The target is the protein with UniProt accession Q8C9A2.

Target sequence: PPEETLSLWKGEQARLKARVVDRDTEAWQRDPSFSGLQKVGGVDVSFVKGDSVRACASLVVLSYPELKVVYEDSRMVGLKAPYVSGFLAFREVPFLVELVQRLQEKEPDLMPQVVLVDGNGVLHQRGFGVACHLGVLTELPCIGVAKKLLQVDGLENNALHKEKIVLLQAGGDTFPLIGSSGTVLGMALRSHDHSTKPLYVSVGHRISLEVAVRLTHHCCRFRIPEPIRQADIRSREYI

Starting nanobody, numbered sequentially along the chain: EVQLVESGGGLVQPGGSLRLSCAASGFTFSSYAMYWVRQAPGKGLEWVSEISSSGDTIKYPDSVKGRFTISRDNAKNTLYLQMNSLRPEDTAVYYCARDSVLSYGWGYDYWFDPRGQGTLVTVSS

In silico complex, binder last:
């Protein structure tokens, strides 16, 4: 993409990053059993293989703690922004915001109290991943849940990292992802007793890292949290 | 029982050097990545260095990179921290720690669980 576009995107990320809230803002977040949490959202954008224009964006809302789908909305969408590493959100977030707006119009009582996003939050090249981007634009609490380690700020998938993964023995076990500044950027989480590949959880918006990790773990019937898994399933059915 | 005993701290002038040692017992030292962490007066724990079980992979925060060198001797069950070009802001109690796993529900300040008394490093004119 043109250098002008990248410069504008970097500026937009910086401007929106200032709005991120990385602490708990909701009463249910402060409750040890998440009393008051009834609706958890998941989002996905799946791309048509070999097609630079078409994708399917999905939003699901699940009951909590039952993790049953109570709302779904999937739409084929036309991509306008090119793929660029570190700027993925510019391809995806407009469609996800639209799905949230449609939910507000169609079934406002089903609005989720938190959204799990397949991708990173503050664990990002500029501290502002897709989960942050969606969270700030919708003002919903958002959690980034990535399947692979993003190797930024001194984080590397090296022997140190692999040794820590081996130490994760049970679902709920974690270790911190500490950047070069000494800041904790996220947590590696073994999400299920039978899953040896961890998830990488980071704050998106309006949630603490501790609550984000705990909720992500509670949403896992499998390695991938159910809200994200159900959104992915719906997207793939359309393409 | 896991035991980690730190030594080598002391009073040093800015620009000086110290070498810290950590004697480990009660676990298979050569199987674990190890850390140095520090606690300045009135502050929480700060990661200072990390070294893989073999010693081949090493990581430092920006605040100490280029000045501190972590090493280990697996035959002697000993971890080291060579600190050069010391600054007043390096003043802290230094602890070694073993790589560990947390069950969720812990606050950020408790993820580093030092086991010993630490060794005090004071950098002052």
């Amino acid at each position: 993409p043109p250098e002008e576009t990248l410069s504008l995107w970097k500026g937009e990320q910086a401007r929106l990053k200032a709005r991120v809230v990385d602490r708990d803002t909701e009463a249910w977040q402060r409750d040890p059993s998440f009393s008051g949490l009834q609706k958890v959202g998941g989002v996905d954008v799946s791309f048509v293989k070999g097609d630079s224009v078409r994708a399917c964006a999905s939003l699901v809302v699940l009951s909590y703690p039952e993790l049953k789908v109570v709302y779904e909305d999937s739409r084929m969408v036309g991509l306008k922004a090119p793929y660029v590493s570190g700027f993925l959100a510019f391809r995806e977030v407009p469609f996800l915001v639209e799905l949230v707006q449609r939910l507000q119009e169609k079934e406002p009582d089903l609005m989720p109290q938190v959204v799990l996003v397949d991708g990173n939050g503050v664990l990002h090249q500029r501290g502002f991943g897709v989960a942050c981007h969606l969270g700030v634009l919708t003002e919903l609490p958002c959690i980034g849940v990535a399947k692979k380690l993003l190797q930024v700020d001194g984080l590397e998938n090296n022997a140190l990292h692999k040794e820590k993964i081996v130490l994760l023995q049970a679902g709920g076990d974690t270790f911190p992802l500490i950047g070069s500044s000494g800041t904790v950027l996220g947590m590696a989480l073994r999400s299920h007793d039978h899953s040896t590949k961890p998830l990488y959880v980071s704050v998106g918006h309006r949630i603490s890292l501790e609550v984000a990790v705990r909720l992500t773990h509670h949403c896992c019937r499998f390695r991938i949290p159910e809200p994200i898994r159900q959104a992915d399933i719906r997207s793939r059915e359309y393409i | 029982e896991v035991q980690l005993v730190e030594s080598g701290g002391g009073l040093v002038q800015p620009g000086g050097s110290l070498r810290l040692s950590c004697a480990a017992s009660g676990f298979t030292f050569s199987s674990y990545a190890m850390y140095w962490v520090r606690q300045a007066p009135g502050k929480g724990l700060e990661w200072v260095s990390e070294i893989s079980s073999s010693g081949d992979t090493i990581k430092y925060p920006d605040s100490v990179k280029g000045r501190f060198t972590i090493s280990r001797d697996n035959a002697k069950n000993t971890l080291y921290l060579q600190m050069n070009s010391l600054r007043p802001e390096d003043t802290a109690v230094y602890y070694c720690a073993r790589d560990s796993v947390l069950s969720y529900g812990w606050g950020y300040d408790y993820w580093f669980d030092p086991r010993g008394q630490g060794t005090l490093v004071t950098v002052s004119s």

Every structure and outcome described here is a computational prediction, not a measurement.

## Round 1: positions 87 and 104

The binder receives lysine in place of framework Arg87 and serine in place of CDR3 Tyr104. Neither original residue has assignable contacts, because the starting design cannot be placed reliably on the target. The variant scores just as poorly and is set aside.

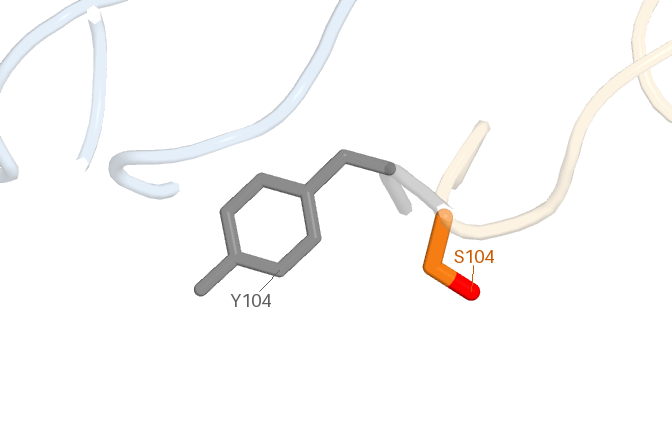
Serine in place of Tyr104, with the old binder overlaid on the new pose; close-ups show old side chains gray, new ones orange and target residues blue, though none is near enough here. Here and below, any dashes link polar atoms that lie close in one sampled model; a bond that most other predictions lack is treated as absent in the text.

## Round 2: positions 50, 99 and 111

The still unplaced binder takes valine in place of CDR2 Glu50 and, in CDR3, tryptophan in place of Asp99 and isoleucine in place of Trp111. Predicted binding stays equally poor. Trading two acidic side chains for hydrophobic ones yields no dependable binding mode in this combination.

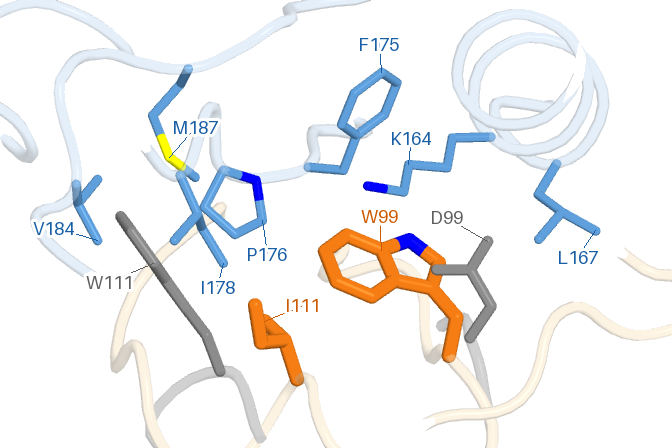
Tryptophan in place of Asp99 and isoleucine in place of Trp111, with target residues including Lys164, Leu167, Pro176 and Met187.

## Round 3: position 5

Glutamine in place of Val5 makes a framework site with no known partner more polar. The score does not improve, and the binder's placement remains uncertain.

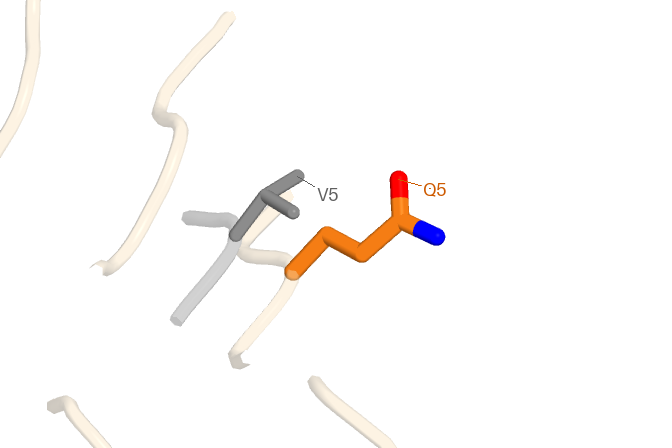
Glutamine in place of Val5, with no target residue nearby.

## Round 4: positions 14 and 44

Alanine stands in place of Pro14 and glutamate in place of Gly44, both framework residues without defined contacts. The result is as poor by the score as the starting design, which remains the current lead.

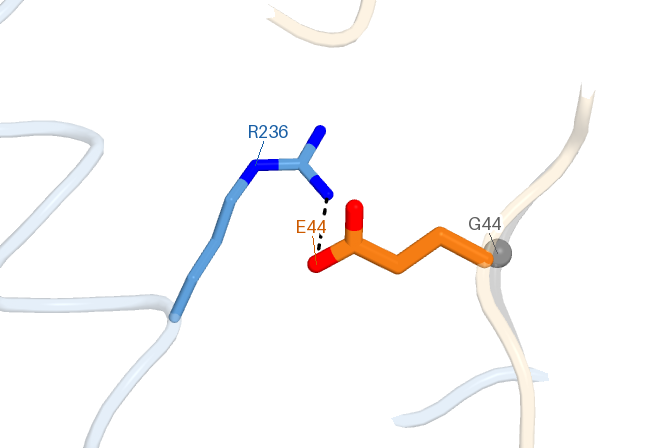
Glutamate in place of Gly44, with target Arg236 and the old binder overlaid on the new pose.

## Round 5: positions 59 and 104

Arginine goes in place of CDR2 Lys59 and glycine in place of CDR3 Tyr104, neither of which has an identifiable partner. Predicted binding is far stronger, and the variant becomes the current lead.

A definite pose emerges. Arg59 hydrogen-bonds to the backbone of target Gly154 and Ile178, despite the nearby positive charge of target Lys164, while Gly104 grazes target Gly172. Arginine's broad guanidinium group is well suited to bridging backbone carbonyls. Glycine may allow a loop shape unavailable to tyrosine or serine, but this round cannot separate the two effects.

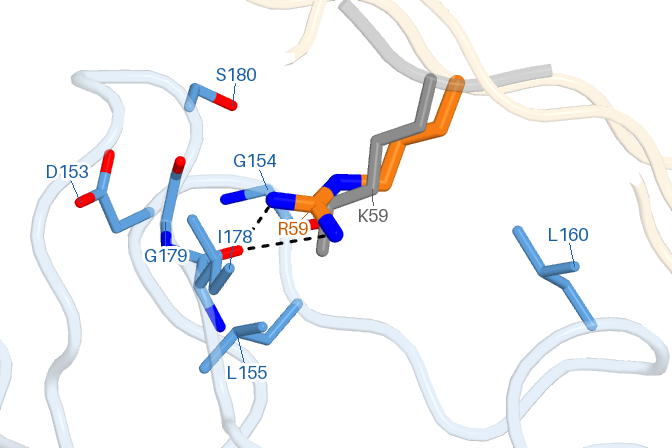
Arginine in place of Lys59, with target residues including Gly154, Leu160, Ile178 and Ser180.

## Round 6: position 105

Threonine is tried in place of CDR3 Gly105, whose backbone hydrogen-bonds to target Thr174. The substitution is predicted to be damaging and is dropped. Thr105 loses that bond and only brushes target Thr174 and Met187, perhaps because its branched side chain restricts the backbone.

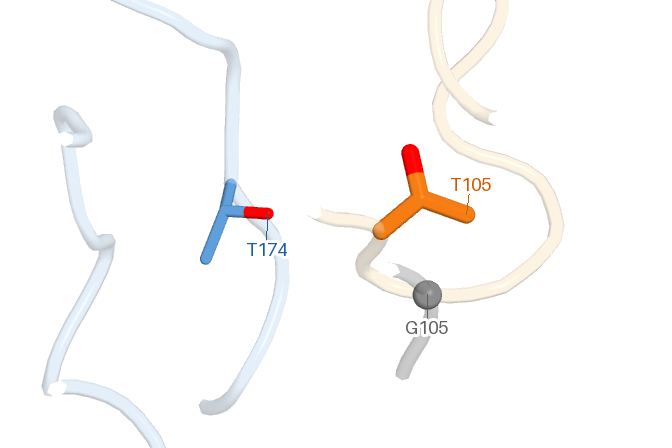
Threonine in place of Gly105, with target Thr174.

## Round 7: positions 59, 103 and 105

The binder takes tryptophan in place of Arg59, tyrosine in place of CDR3 Ser103 and leucine in place of Gly105. Of the old residues, Arg59 bridges target Gly154 and Ile178, Ser103 skims target Asp173, and Gly105 bonds to target Thr174. The variant is far inferior by the score and is discarded. It no longer docks reliably; lost hydrogen bonds and added bulk are plausible causes, though no single substitution can be blamed.

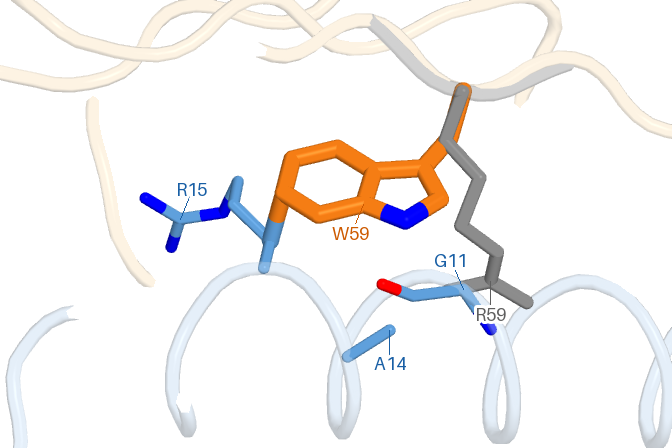
Tryptophan in place of Arg59, with target Gly11, Ala14 and Arg15 and the old binder overlaid on the new pose.

## Round 8: position 47

Phenylalanine goes in place of framework Trp47, which rests against target Ile178. This is predicted to diminish binding, so the current lead stands. The smaller ring scarcely reaches Ile178, a loss that apparently outweighs new contacts from binder Val101 to target Asp173 and from binder Gly104 to target Gly172.

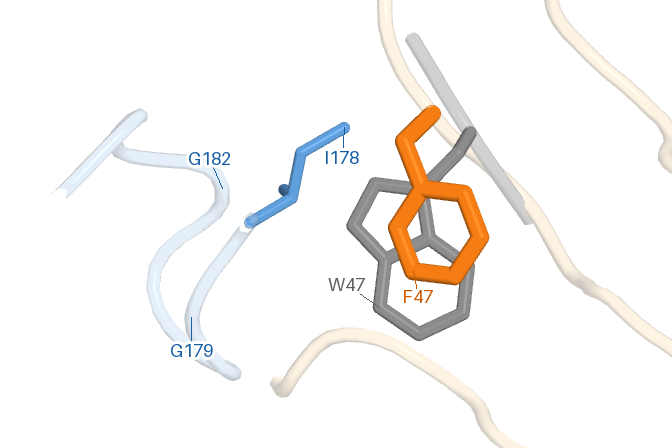
Phenylalanine in place of Trp47, with target Ile178, Gly179 and Gly182.

## Round 9: position 14

Alanine in place of Pro14, a framework residue with no lasting target contact, now appears alone. It is predicted to be tolerated, leaving the score about level, and is not kept. Ala14 also stays off the target. Distant shifts may cancel out: for example, binder Gly104 gains hydrogen bonds while binder Trp106 parts from target Glu210.

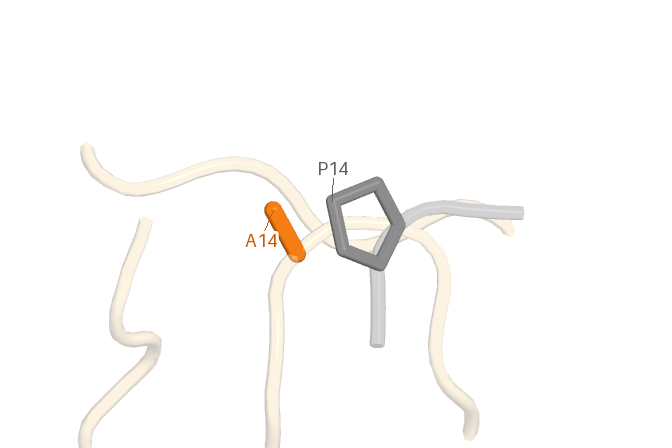
Alanine in place of Pro14, with no target residue nearby.

## Round 10: positions 43 and 59

Glutamate stands in place of Lys43, a framework residue outside the interface, and lysine in place of Arg59, which bonds to two stretches of target backbone. Predicted binding is much weaker, and neither is retained.

Lys59 keeps the bond to target Ile178 but misses target Gly154. Since Glu43 makes no steady contact, the broken bridge is the likelier cause, suggesting that arginine's shape matters beyond its charge. A pose survives with lysine, which hints that Gly104 helps establish it.

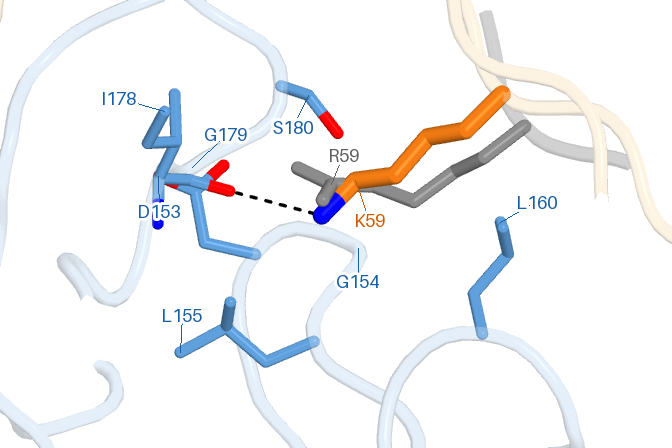
Lysine in place of Arg59, with target residues including Gly154, Leu160, Ile178 and Ser180.

## Round 11: positions 47, 58 and 102

Phenylalanine in place of Trp47 is combined with threonine in place of both CDR2 Ile58 and CDR3 Leu102. Trp47 lies against target Ile178, Ile58 has no regular partner, and Leu102 pairs backbone to backbone with target Thr174. The combination is superior by the score and becomes the current lead.

Thr102 preserves the pairing and adds a further backbone hydrogen bond to Thr174. Thr58 brushes target Leu160, and Phe47 this time sits against Ile178. Binder Val101 and Trp111 gain contact with target Asp173 and Met187, respectively, while binder Thr57 leaves target Asn158. Because Phe47 alone is predicted to be damaging, the gain probably depends on one or both threonines.

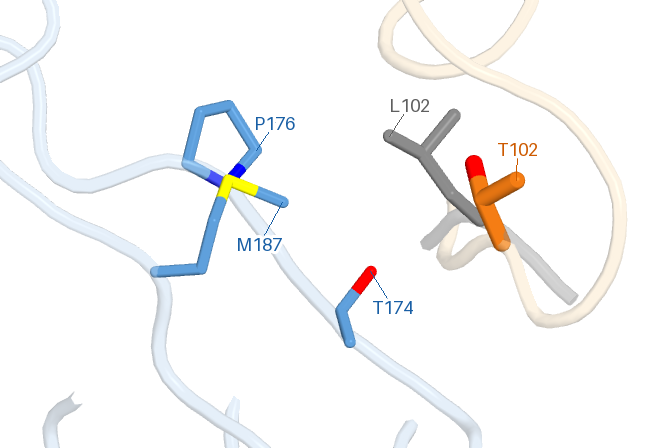
Threonine in place of Leu102, with target Thr174, Pro176 and Met187.

## Round 12: position 49

Glycine goes in place of framework Ser49, which does not engage the target. Predicted binding is weaker, and serine stays. Gly49 has no partner either, but binder Ser52 and Thr57 lose contact with target Leu160, despite gains elsewhere. A more flexible strand may support CDR2 less well.

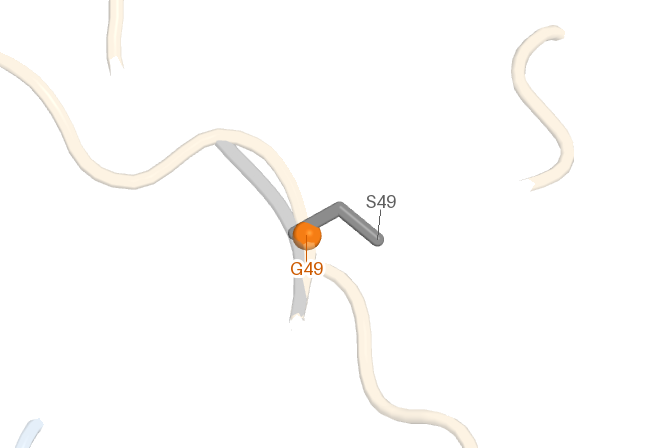
Glycine in place of Ser49, with no target residue nearby.

## Round 13: positions 61 and 100

The binder receives alanine in place of framework Pro61, which grazes target Ser180 and Gly182, and threonine in place of CDR3 Ser100, which grazes target Leu167 and Phe175. The pair is predicted to boost binding and is carried into the current lead.

Both new residues still touch the target only lightly, so the benefit seems indirect. The backbone of binder Tyr60 now hydrogen-bonds to target Ser180, possibly freed by removal of the adjacent proline. Binder Tyr35 settles against target Lys164, Thr57 regains target Asn158, and Arg59 no longer lies close to that lysine's like charge.

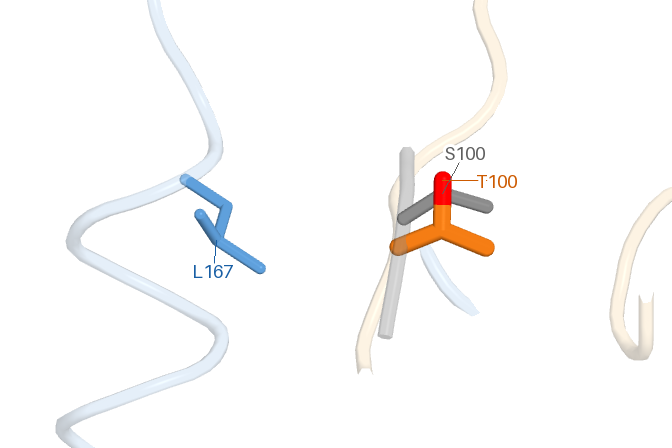
Threonine in place of Ser100, with target Leu167.

## Round 14: positions 24 and 100

Threonine goes in place of framework Ala24, outside the interface, and serine in place of Thr100, which skims target Leu167 and Phe175. The variant is inferior by the score and is dropped. Contacts at both sites are unchanged, yet binder Tyr35 lets go of target Lys164 and Thr102 loses a bond to target Thr174, although other hydrogen bonds form. The methyl group of Thr100 may steady CDR3, but an effect of Thr24 cannot be excluded.

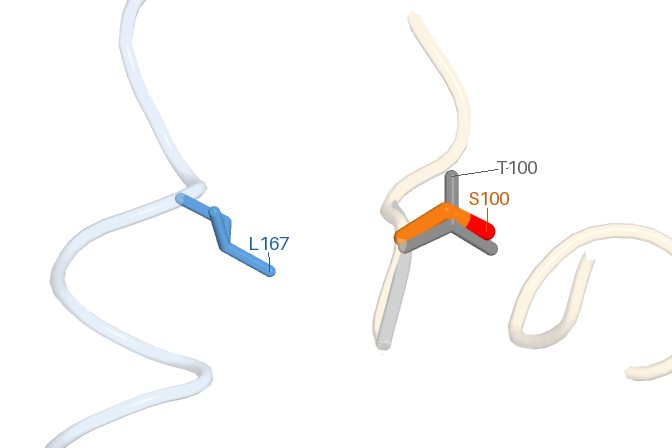
Serine in place of Thr100, with target Leu167.

## Round 15: positions 44, 49 and 115

The framework takes glutamate in place of Gly44, glycine in place of Ser49 and tryptophan in place of Arg115, all at sites without persistent target contact. Together they are predicted to diminish binding, and none is kept. The new residues stay off the target, but the three contacts gained in round 13 disappear and binder Arg59 again approaches target Lys164. Gly49 is a reasonable suspect, given its result alone.

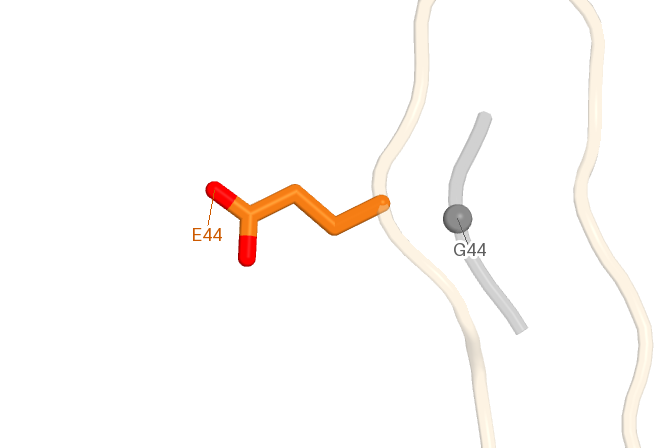
Glutamate in place of Gly44, with no target residue nearby.

## What the predictions favor

The best design comes from round 13. It carries Phe47, Thr58, Arg59, Ala61, Thr100, Thr102 and Gly104, with a confidently modelled interface and far stronger predicted binding than the start.

Final sequence: EVQLVESGGGLVQPGGSLRLSCAASGFTFSSYAMYWVRQAPGKGLEFVSEISSSGDTTRYADSVKGRFTISRDNAKNTLYLQMNSLRPEDTAVYYCARDTVTSGGWGYDYWFDPRGQGTLVTVSS

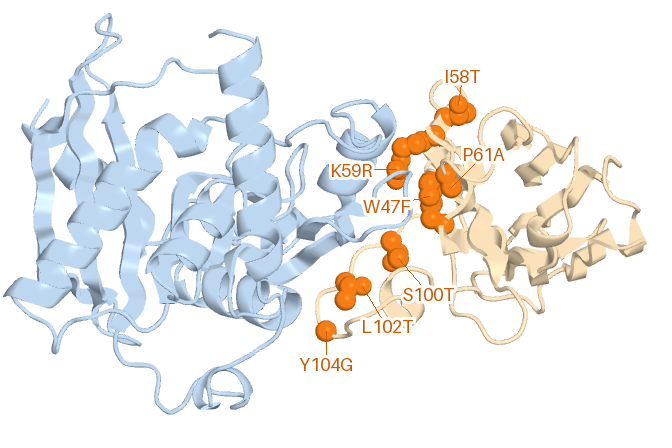
The final complex, with the target pale blue, the binder pale orange and side chains that differ from the start as orange spheres.

The predictions favor a binder that bonds to the target's exposed backbone. Arginine at binder position 59 reaches target Ile178, while the main chains of binder Thr102 and Asp62 pair with target Thr174 and Ser180. Along the target's helix, polar groups are favored: binder Glu50 forms a salt bridge and Tyr35 a hydrogen bond with target Lys164, and binder Ser53 bonds to target Glu163.

The target's nonpolar surface is met by aromatic and aliphatic side chains. Binder Phe47, Tyr108 and Phe112 surround target Ile178, binder Trp106 and Trp111 cover target Met187, and binder Val101 meets target Leu167, Leu168 and Phe175. Most of these pairings are modelled without being tested individually.

Behind the contacts, the favored combination has glycines at binder positions 104 and 105, threonines at 58 and 100, and alanine at 61. The predictions argue against threonine at 105, glycine at 49, phenylalanine at 47 without its accompanying substitutions and, less certainly, lysine or tryptophan at 59.